Scientist: Which surface of the target does this nanobody cover? The target is gamma-glutamylcyclotransferase from Pentatominae stink bugs, and these are the sequences.

Target: MARKKKYLYFAYCVNMLSSRMECCVDKNIVRKGHAKLDGYKLLFGSYNEEWEGCLPTIAKSCCSDDVVWGVLWEVDESVKPRLDRLQGVGNKIYEQCEVEVNVFKSSSAARAMTYRLAKRPLSPILYRDLHPRLRYRPSKLYLEEMVKGAAESGLPTFYLKKLKNIAHNGYGKGTGEISVAIL

Starting nanobody: QVQLQESGGGSVQAGGSLTLSCAASGYSGFIAVTGWFRQAPGKENEGVAAISTVTGATTYADSVKGRFTISRDNAKDTVYLRMNSLKPEDTAIYYCASGLFFRLSLGGYKYWGQGTQVTVSS

Predicted structure:
Amino acid sequence: MARKKKYLYFAYCVNMLSSRMECCVDKNIVRKGHAKLDGYKLLFGSYNEEWEGCLPTIAKSCCSDDVVWGVLWEVDESVKPRLDRLQGVGNKIYEQCEVEVNVFKSSSAARAMTYRLAKRPLSPILYRDLHPRLRYRPSKLYLEEMVKGAAESGLPTFYLKKLKNIAHNGYGKGTGEISVAIL
Amino acid sequence: QVQLQESGGGSVQAGGSLTLSCAASGYSGFIAVTGWFRQAPGKENEGVAAISTVTGATTYADSVKGRFTISRDNAKDTVYLRMNSLKPEDTAIYYCASGLFFRLSLGGYKYWGQGTQVTVSS
Repeated sequence: MARKKKYLYFAYCVNMLSSRMECCVDKNIVRKGHAKLDGYKLLFGSYNEEWEGCLPTIAKSCCSDDVVWGVLWEVDESVKPRLDRLQGVGNKIYEQCEVEVNVFKSSSAARAMTYRLAKRPLSPILYRDLHPRLRYRPSKLYLEEMVKGAAESGLPTFYLKKLKNIAHNGYGKGTGEISVAIL
Repeated sequence: QVQLQESGGGSVQAGGSLTLSCAASGYSGFIAVTGWFRQAPGKENEGVAAISTVTGATTYADSVKGRFTISRDNAKDTVYLRMNSLKPEDTAIYYCASGLFFRLSLGGYKYWGQGTQVTVSS
């Protein structure tokens, strides 16, 4: 019997929420814990019509003290196409990349796959008083789902506070389905 | 554009059973969740049960756990709600809805059916 191949997925977006992974990727998804990605910062870019706000991404930071926390999922390779579709890889919204993360309460690092926006967000210095859709803000709904997933997985309290303080655009009153095309 | 049609509502005595059906047409293939909601007279809408059309995962409101079962037949684009041990407080208009979020809150459900009445007599 051939062994099923599995890989680690580092989620820092709404995919930190187990119910979303169970619904859309694998109902038997396994959470391996949470981890931090050192030397990266969390940014928002690429406006998404269905979420009514900008989507999260990660970028290397020149400050080594910058960190992004997230959840490690063990993903069966057979369901990777579902995760890629959820992330809009076929439409070049997100692209896959490999990162090295420090597993919480472990002395070891782990290599994991993650997703980053294929189109780099504009630098904050390049922004002026642009329209709200171009201000690199998530929708209220998107941010609430991120915070819920982070809290569910027990990410550190200081990080939850950091996420809750991200400015959002106020949209997301629950008027219907939000498309799965972009995360 | 997805269209949802409920059926199977009706009147039943307390302790009885009913099965509701939600047939989808115009399905895009990426509506990830179908849920059942209900609105009793004078009350707000509440989530009853939801199922993933992708993975088959289910979730239930505490008030119906053990009595109601949600299931799917993807070949027929149909979701079922089997309701056993019905109580008068289950009396409501039942709506099926489809969306992306796997949860029982109203947010994230884009497509809604017209509703079907369930009446449970004492």

Colleague: It covers a helical stretch bearing the target's Cys23 and Cys24, along with Arg82, the loop residue Trp51, and helical Leu141 and Glu145. Its CDR2 loop lies by the cysteines, while CDR3 reaches from Cys23 to Trp51 and Glu145. Numbering is sequential along each chain rather than by an antibody scheme. All the structures and binding changes here are computed predictions, not observations.

Scientist: The first trial is A32P, in CDR1. What happens?

Colleague: Predicted affinity rises. The binder's Ala32 has no stable contact, whereas proline rests against the target's Cys23 and Cys24. The binder shifts, bringing its Phe30 onto Cys24 and Leu86 and its Val54 onto Cys24. Proline's compact, nonpolar ring probably suits the cysteines and may stiffen the loop. This becomes the parent sequence, the running best that we build on and compare with.

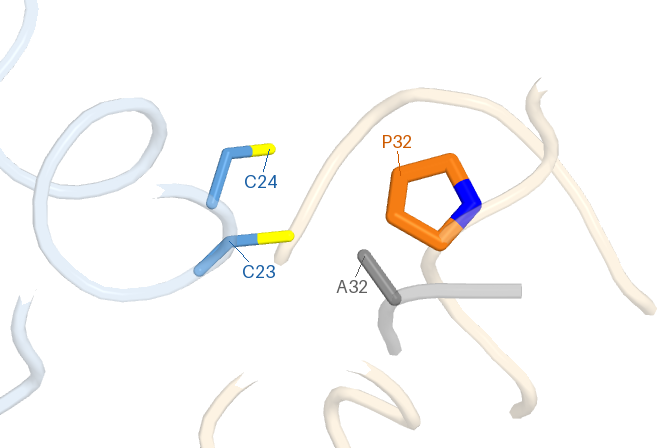
A32P beside the target's Cys23 and Cys24, with the old side chain in gray, the new one in orange and target residues in blue. The close-ups each come from a single predicted structure, whose polar contacts are dashed; some don't hold up in repeat predictions, and the text doesn't count them.

Scientist: How about F30D+A57E+F102W, spread across the CDRs?

Colleague: Predicted affinity falls sharply, and no reliable binding arrangement emerges. In the parent, Phe30 lies against the target's Cys24 and Leu86, Ala57 grazes Glu22 and Lys27, and Phe102 meets Ser19 and Cys23. Charge on a nonpolar patch, repulsion from Glu22 or an oversized tryptophan could each be responsible.

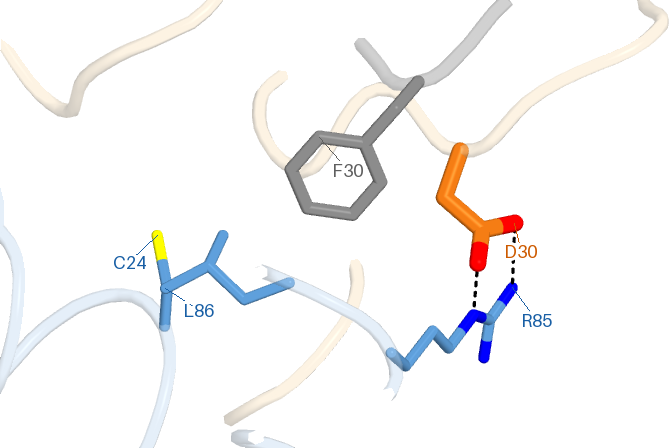
F30D with the target's Cys24, Arg85 and Leu86.

Scientist: And F30V+A57Y+R103N?

Colleague: This trial lowers predicted affinity. Val30 touches the target's Arg85 instead of Cys24 and Leu86, and Tyr57 leans on Lys27. Asn103 has no lasting contact, so Arg103's salt bridge to the target's Glu145 is gone. The binder's Lys110 gains a bridge to Glu52, while its Thr55 loses a hydrogen bond to the Glu22 backbone. The lost charge pair is a plausible cause, though the substitutions can't be separated.

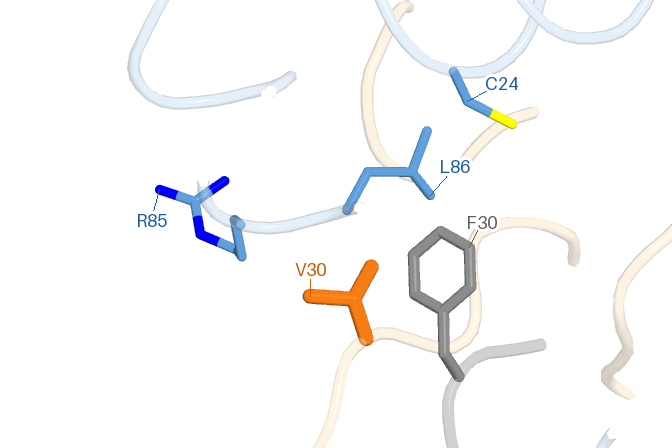
F30V with the target's Cys24, Arg85 and Leu86.

Scientist: What does P32W do?

Colleague: It brings a steep fall in predicted affinity, with no dependable placement of the binder. Proline fits against the target's Cys23 and Cys24, and I infer that tryptophan's double ring needs more room than they leave. We keep Pro32.

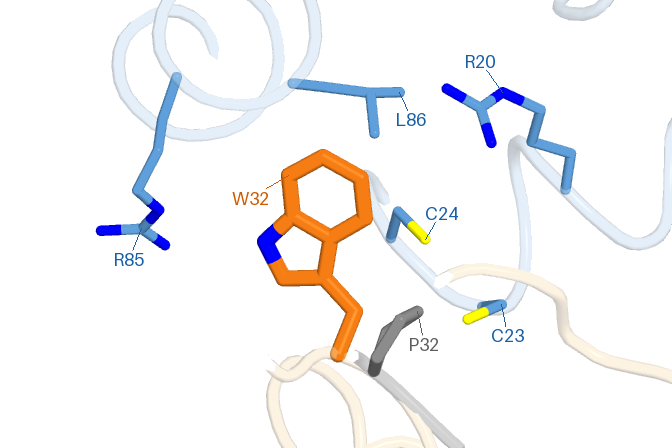
P32W among the target's Arg20, Cys23, Cys24, Arg85 and Leu86.

Scientist: What about P32M+T55W+F101N?

Colleague: Predicted affinity drops a long way, and the binder's position is again uncertain. Besides Pro32, this replaces Thr55, which hydrogen-bonds to the target's backbone at Glu22 and Cys23 and nestles against Cys23 through Val25. It also removes the Phe101 ring from the target's Trp51, Leu141 and Glu145. Tryptophan lacks threonine's hydroxyl and asparagine offers little nonpolar surface, but no single substitution can be blamed.

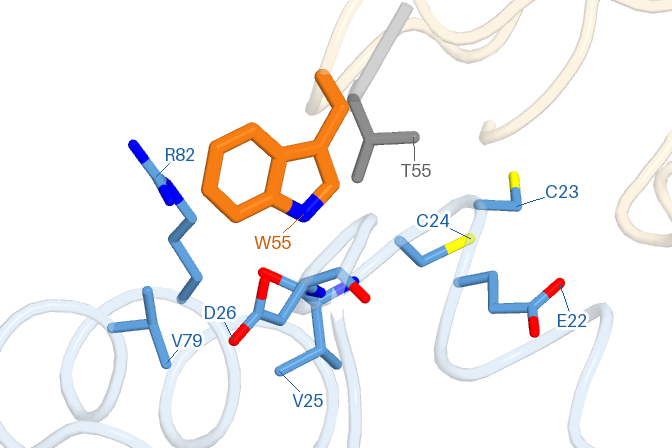
T55W with the target's Glu22, Cys23, Cys24, Val25, Asp26, Val79 and Arg82.

Scientist: How does V54W, in CDR2, fare?

Colleague: Predicted affinity falls. Valine sits against the target's Cys24 and Arg82, whereas tryptophan keeps Cys24 and reaches Arg85 and Leu86. The binder's Thr55 picks up Arg82 and its Leu100 backbone bonds to Arg20, but Phe30 loses Cys24 and Leu86. The larger ring seems to displace a neighbor from surface already covered.

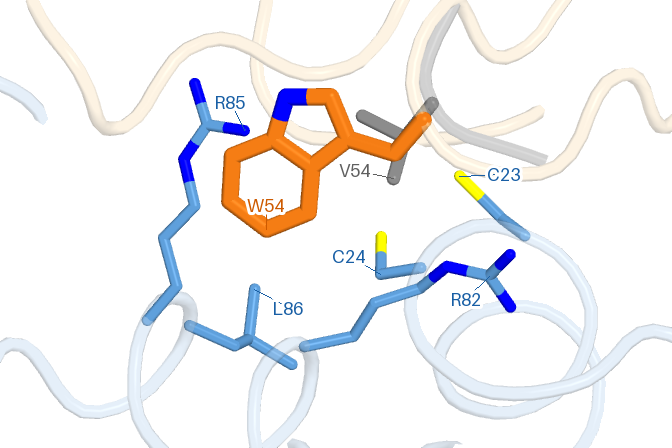
V54W with the target's Cys23, Cys24, Arg82, Arg85 and Leu86.

Scientist: And F101K, in CDR3?

Colleague: Down goes the predicted affinity. Lysine leaves phenylalanine's site on the target's Trp51, Leu141 and Glu145 and touches Ser179, forming no salt bridge with the glutamate. The binder shifts: Leu100 comes off Trp51, Pro32 comes off Cys24, and Phe30 trades Leu86 for Ile182. This site apparently prefers a broad nonpolar face to a flexible, charged chain.

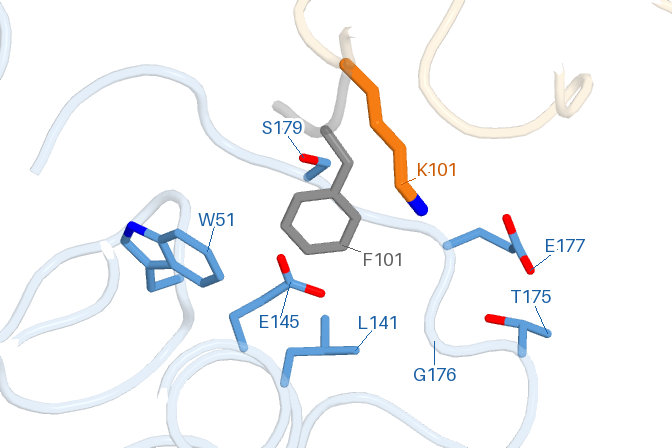
F101K with the target's Trp51, Leu141, Glu145, Thr175, Gly176, Glu177 and Ser179.

Scientist: What happens next door with F102L?

Colleague: There is a rise in predicted affinity. Phenylalanine lies against the target's Ser19 and Cys23, while leucine's side chain keeps just Cys23. A smaller nonpolar group may fit this helix more comfortably, although the contacts alone don't explain the gain. Leu102 joins the parent sequence.

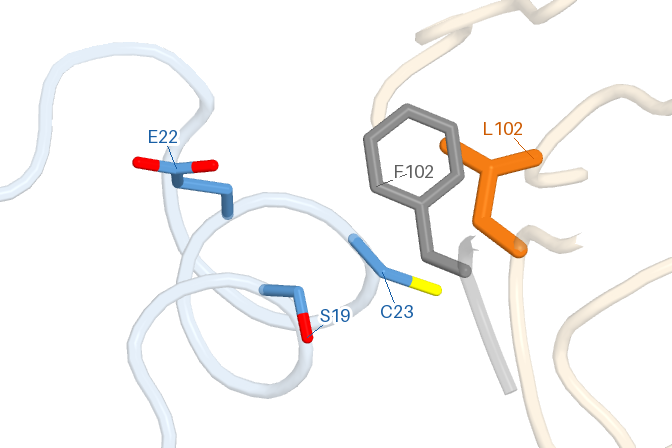
F102L beside the target's Ser19, Glu22 and Cys23.

Scientist: What about S52A, in CDR2?

Colleague: Predicted affinity goes down. Alanine still touches the target's Cys23, but lacks the hydroxyl with which serine bonds to that residue's backbone. The binder's Val54 also slips off Cys24, and Leu100 off Glu50. In this parent, the hydrogen bond may help seat the loops, so serine stays.

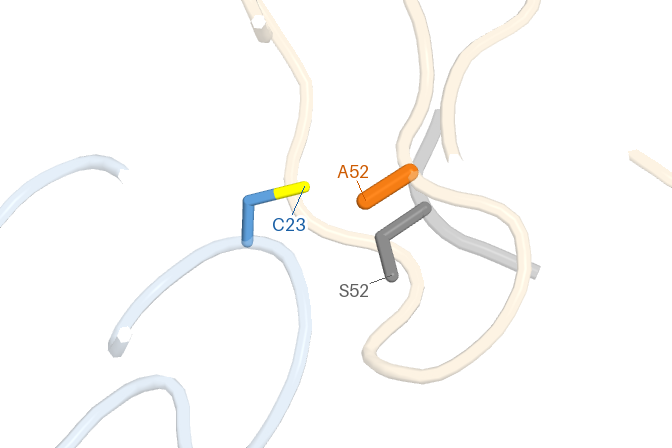
S52A beside the target's Cys23.

Scientist: And A57G, in the same loop?

Colleague: Predicted affinity is essentially unchanged. Alanine rests on the target's Lys27, which glycine only brushes. The binder's Thr55 loses its bond to the Glu22 backbone, while Lys110 gains contact with Glu50. The methyl group seems to matter little, and the parent keeps Ala57.

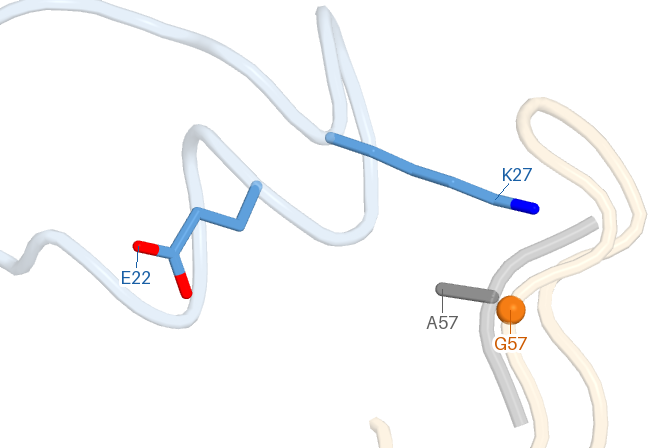
A57G near the target's Glu22 and Lys27.

Scientist: How does R103Y, in CDR3, turn out?

Colleague: It lowers predicted affinity. Arginine forms a salt bridge with the target's Glu145, despite the like charge of Lys148 nearby. Tyrosine hydrogen-bonds to Glu145 and lies against it, and the binder's Phe101 gains Arg20. Even so, a neutral hydrogen bond appears to be worth less here than the charge pair.

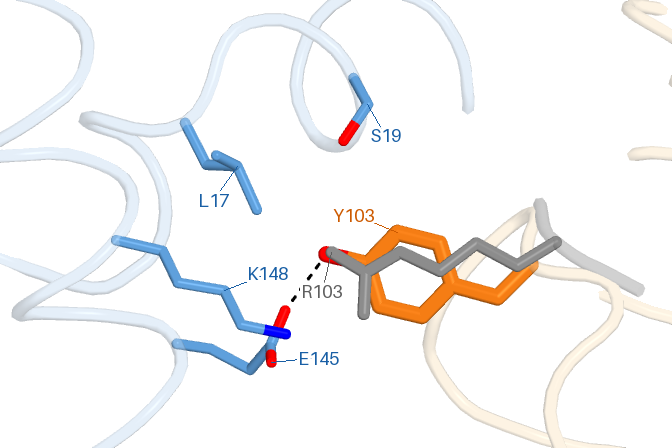
R103Y with the target's Leu17, Ser19, Glu145 and Lys148.

Scientist: What comes of V54S+L100Y+Y109R?

Colleague: A large fall in predicted affinity. Ser54 bonds to the target's Cys24 backbone but gives up valine's contact with Arg82. Tyr100 keeps leucine's contacts with Glu50 and Trp51 and adds a bond to the Glu50 backbone. Neither residue at binder position 109 holds a stable contact. The binder shifts, and Thr55 loses its bond to Glu22. These changes don't reveal which substitution is costly.

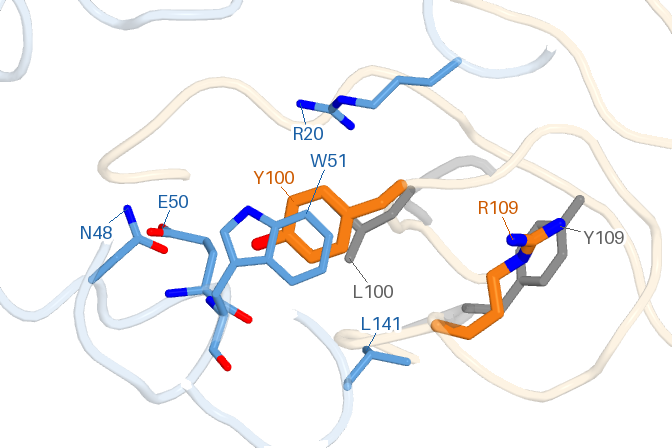
L100Y and Y109R with the target's Arg20, Asn48, Glu50, Trp51 and Leu141.

Scientist: And F30G+S52A+L100Y?

Colleague: Predicted affinity rises, making this the parent sequence. Gly30 gives up phenylalanine's contacts with the target's Arg85 and Leu86, and Ala52 touches Cys23 without serine's hydrogen bond. Tyr100 stays on Trp51, hydrogen-bonds to Glu50 and reaches Arg20 through its backbone. Elsewhere, the binder's Val33 gains Cys23, Thr55 gains Asp26 and Phe101 trades Leu141 for Val14, while Ile31 leaves Glu50 and Lys110 loses a bond to the Glu49 backbone.

Tyrosine's ring and hydroxyl plausibly suit a tryptophan beside a glutamate. But S52A alone lowers predicted affinity, and L100Y also appears in a combination that lowers it sharply, so the credit belongs to the set.

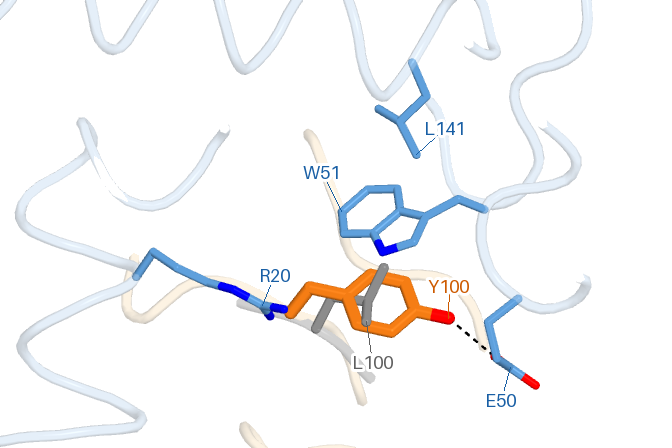
L100Y with the target's Arg20, Glu50, Trp51 and Leu141.

Scientist: What does A57P+Y100V+Y111N do?

Colleague: Predicted affinity plunges, leaving no trustworthy model of the complex. In the parent, Ala57 meets the target's Lys27, Tyr100 engages Arg20, Glu50 and Trp51, and Tyr111 skims Glu50. Valine lacks tyrosine's reach and hydroxyl, and proline could distort CDR2, but either explanation is conjecture.

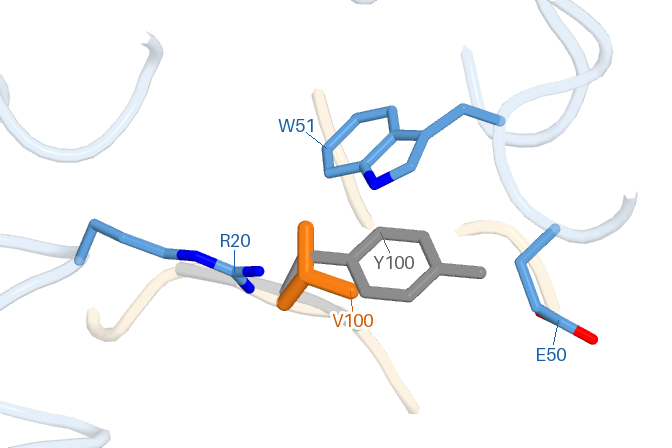
Y100V, laid onto the earlier design's pose, with the target's Arg20, Glu50 and Trp51.

Scientist: How about R103V?

Colleague: The fall in predicted affinity is large. Valine merely grazes the target's Ser19, with nothing to replace arginine's bridge to Glu145, and the binder's Lys110 loses its bridge to Glu50 too. Together with the asparagine and tyrosine variants, this suggests that position 103 needs length and positive charge.

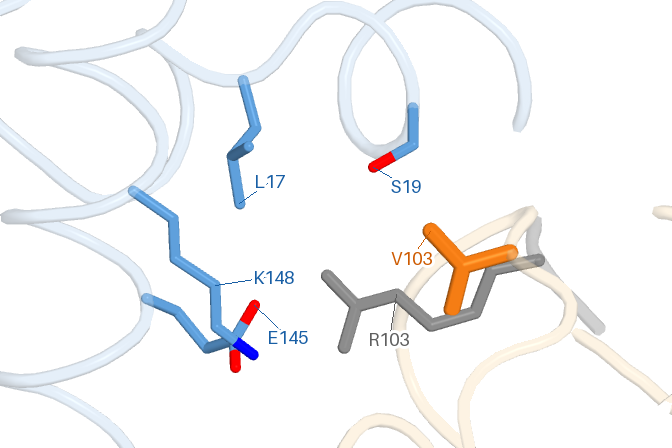
R103V with the target's Leu17, Ser19, Glu145 and Lys148.

Scientist: And V54Q?

Colleague: Predicted affinity falls. Glutamine keeps valine's contact with the target's Arg82 and adds Cys24, while the binder's framework residue Trp112 gains Leu183. Those additions don't account for the loss. Since the tryptophan and serine variants also fare worse, a compact nonpolar side chain may fit best here.

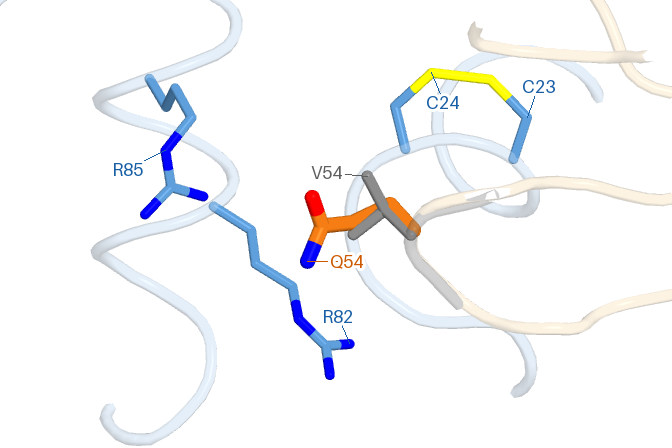
V54Q with the target's Cys23, Cys24, Arg82 and Arg85.

Scientist: Which design is best overall?

Colleague: The one carrying F30G+A32P+S52A+F102L+L100Y. Its predicted affinity is far above the starting design's, and its interface is modelled with confidence.

Final nanobody: QVQLQESGGGSVQAGGSLTLSCAASGYSGGIPVTGWFRQAPGKENEGVAAIATVTGATTYADSVKGRFTISRDNAKDTVYLRMNSLKPEDTAIYYCASGYFLRLSLGGYKYWGQGTQVTVSS

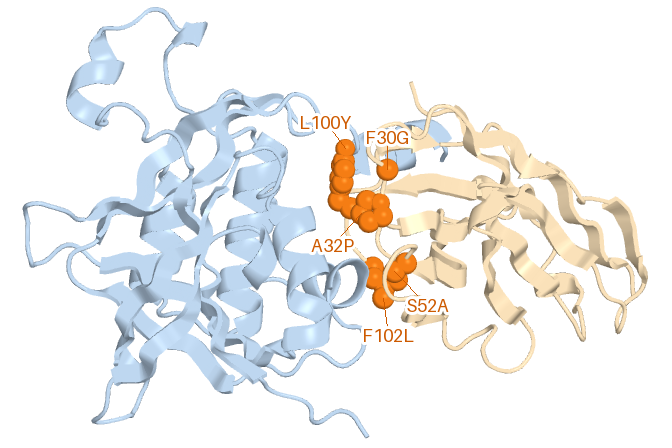
The whole final complex, with the target in pale blue, the binder in pale orange and side chains that differ from the start as orange spheres.

Scientist: So what does this target want from a binder?

Colleague: The predictions favor compact, mostly nonpolar side chains around the target's Cys23 and Cys24, supplied by the binder's Pro32, Val33, Ala52 and Leu102, with Val54 against Arg82. Thr55 adds hydrogen bonds to the target's backbone there. At the target's Trp51, they favor the aromatic Phe101 and, within the combination retained, Tyr100, which also bonds to Glu50. Positive side chains meet the target's glutamates: Arg103 pairs with Glu145, and Lys110, never varied, with Glu50. Binder position 57 tolerates alanine or glycine, and position 30 need not make contact.

They disfavor tryptophan at binder positions 32 and 54, glutamine at 54, lysine at 101 and neutral replacements for Arg103. Extra contacts alone don't ensure higher predicted affinity, and a substitution that costs on its own, like S52A, can still belong to a better combination.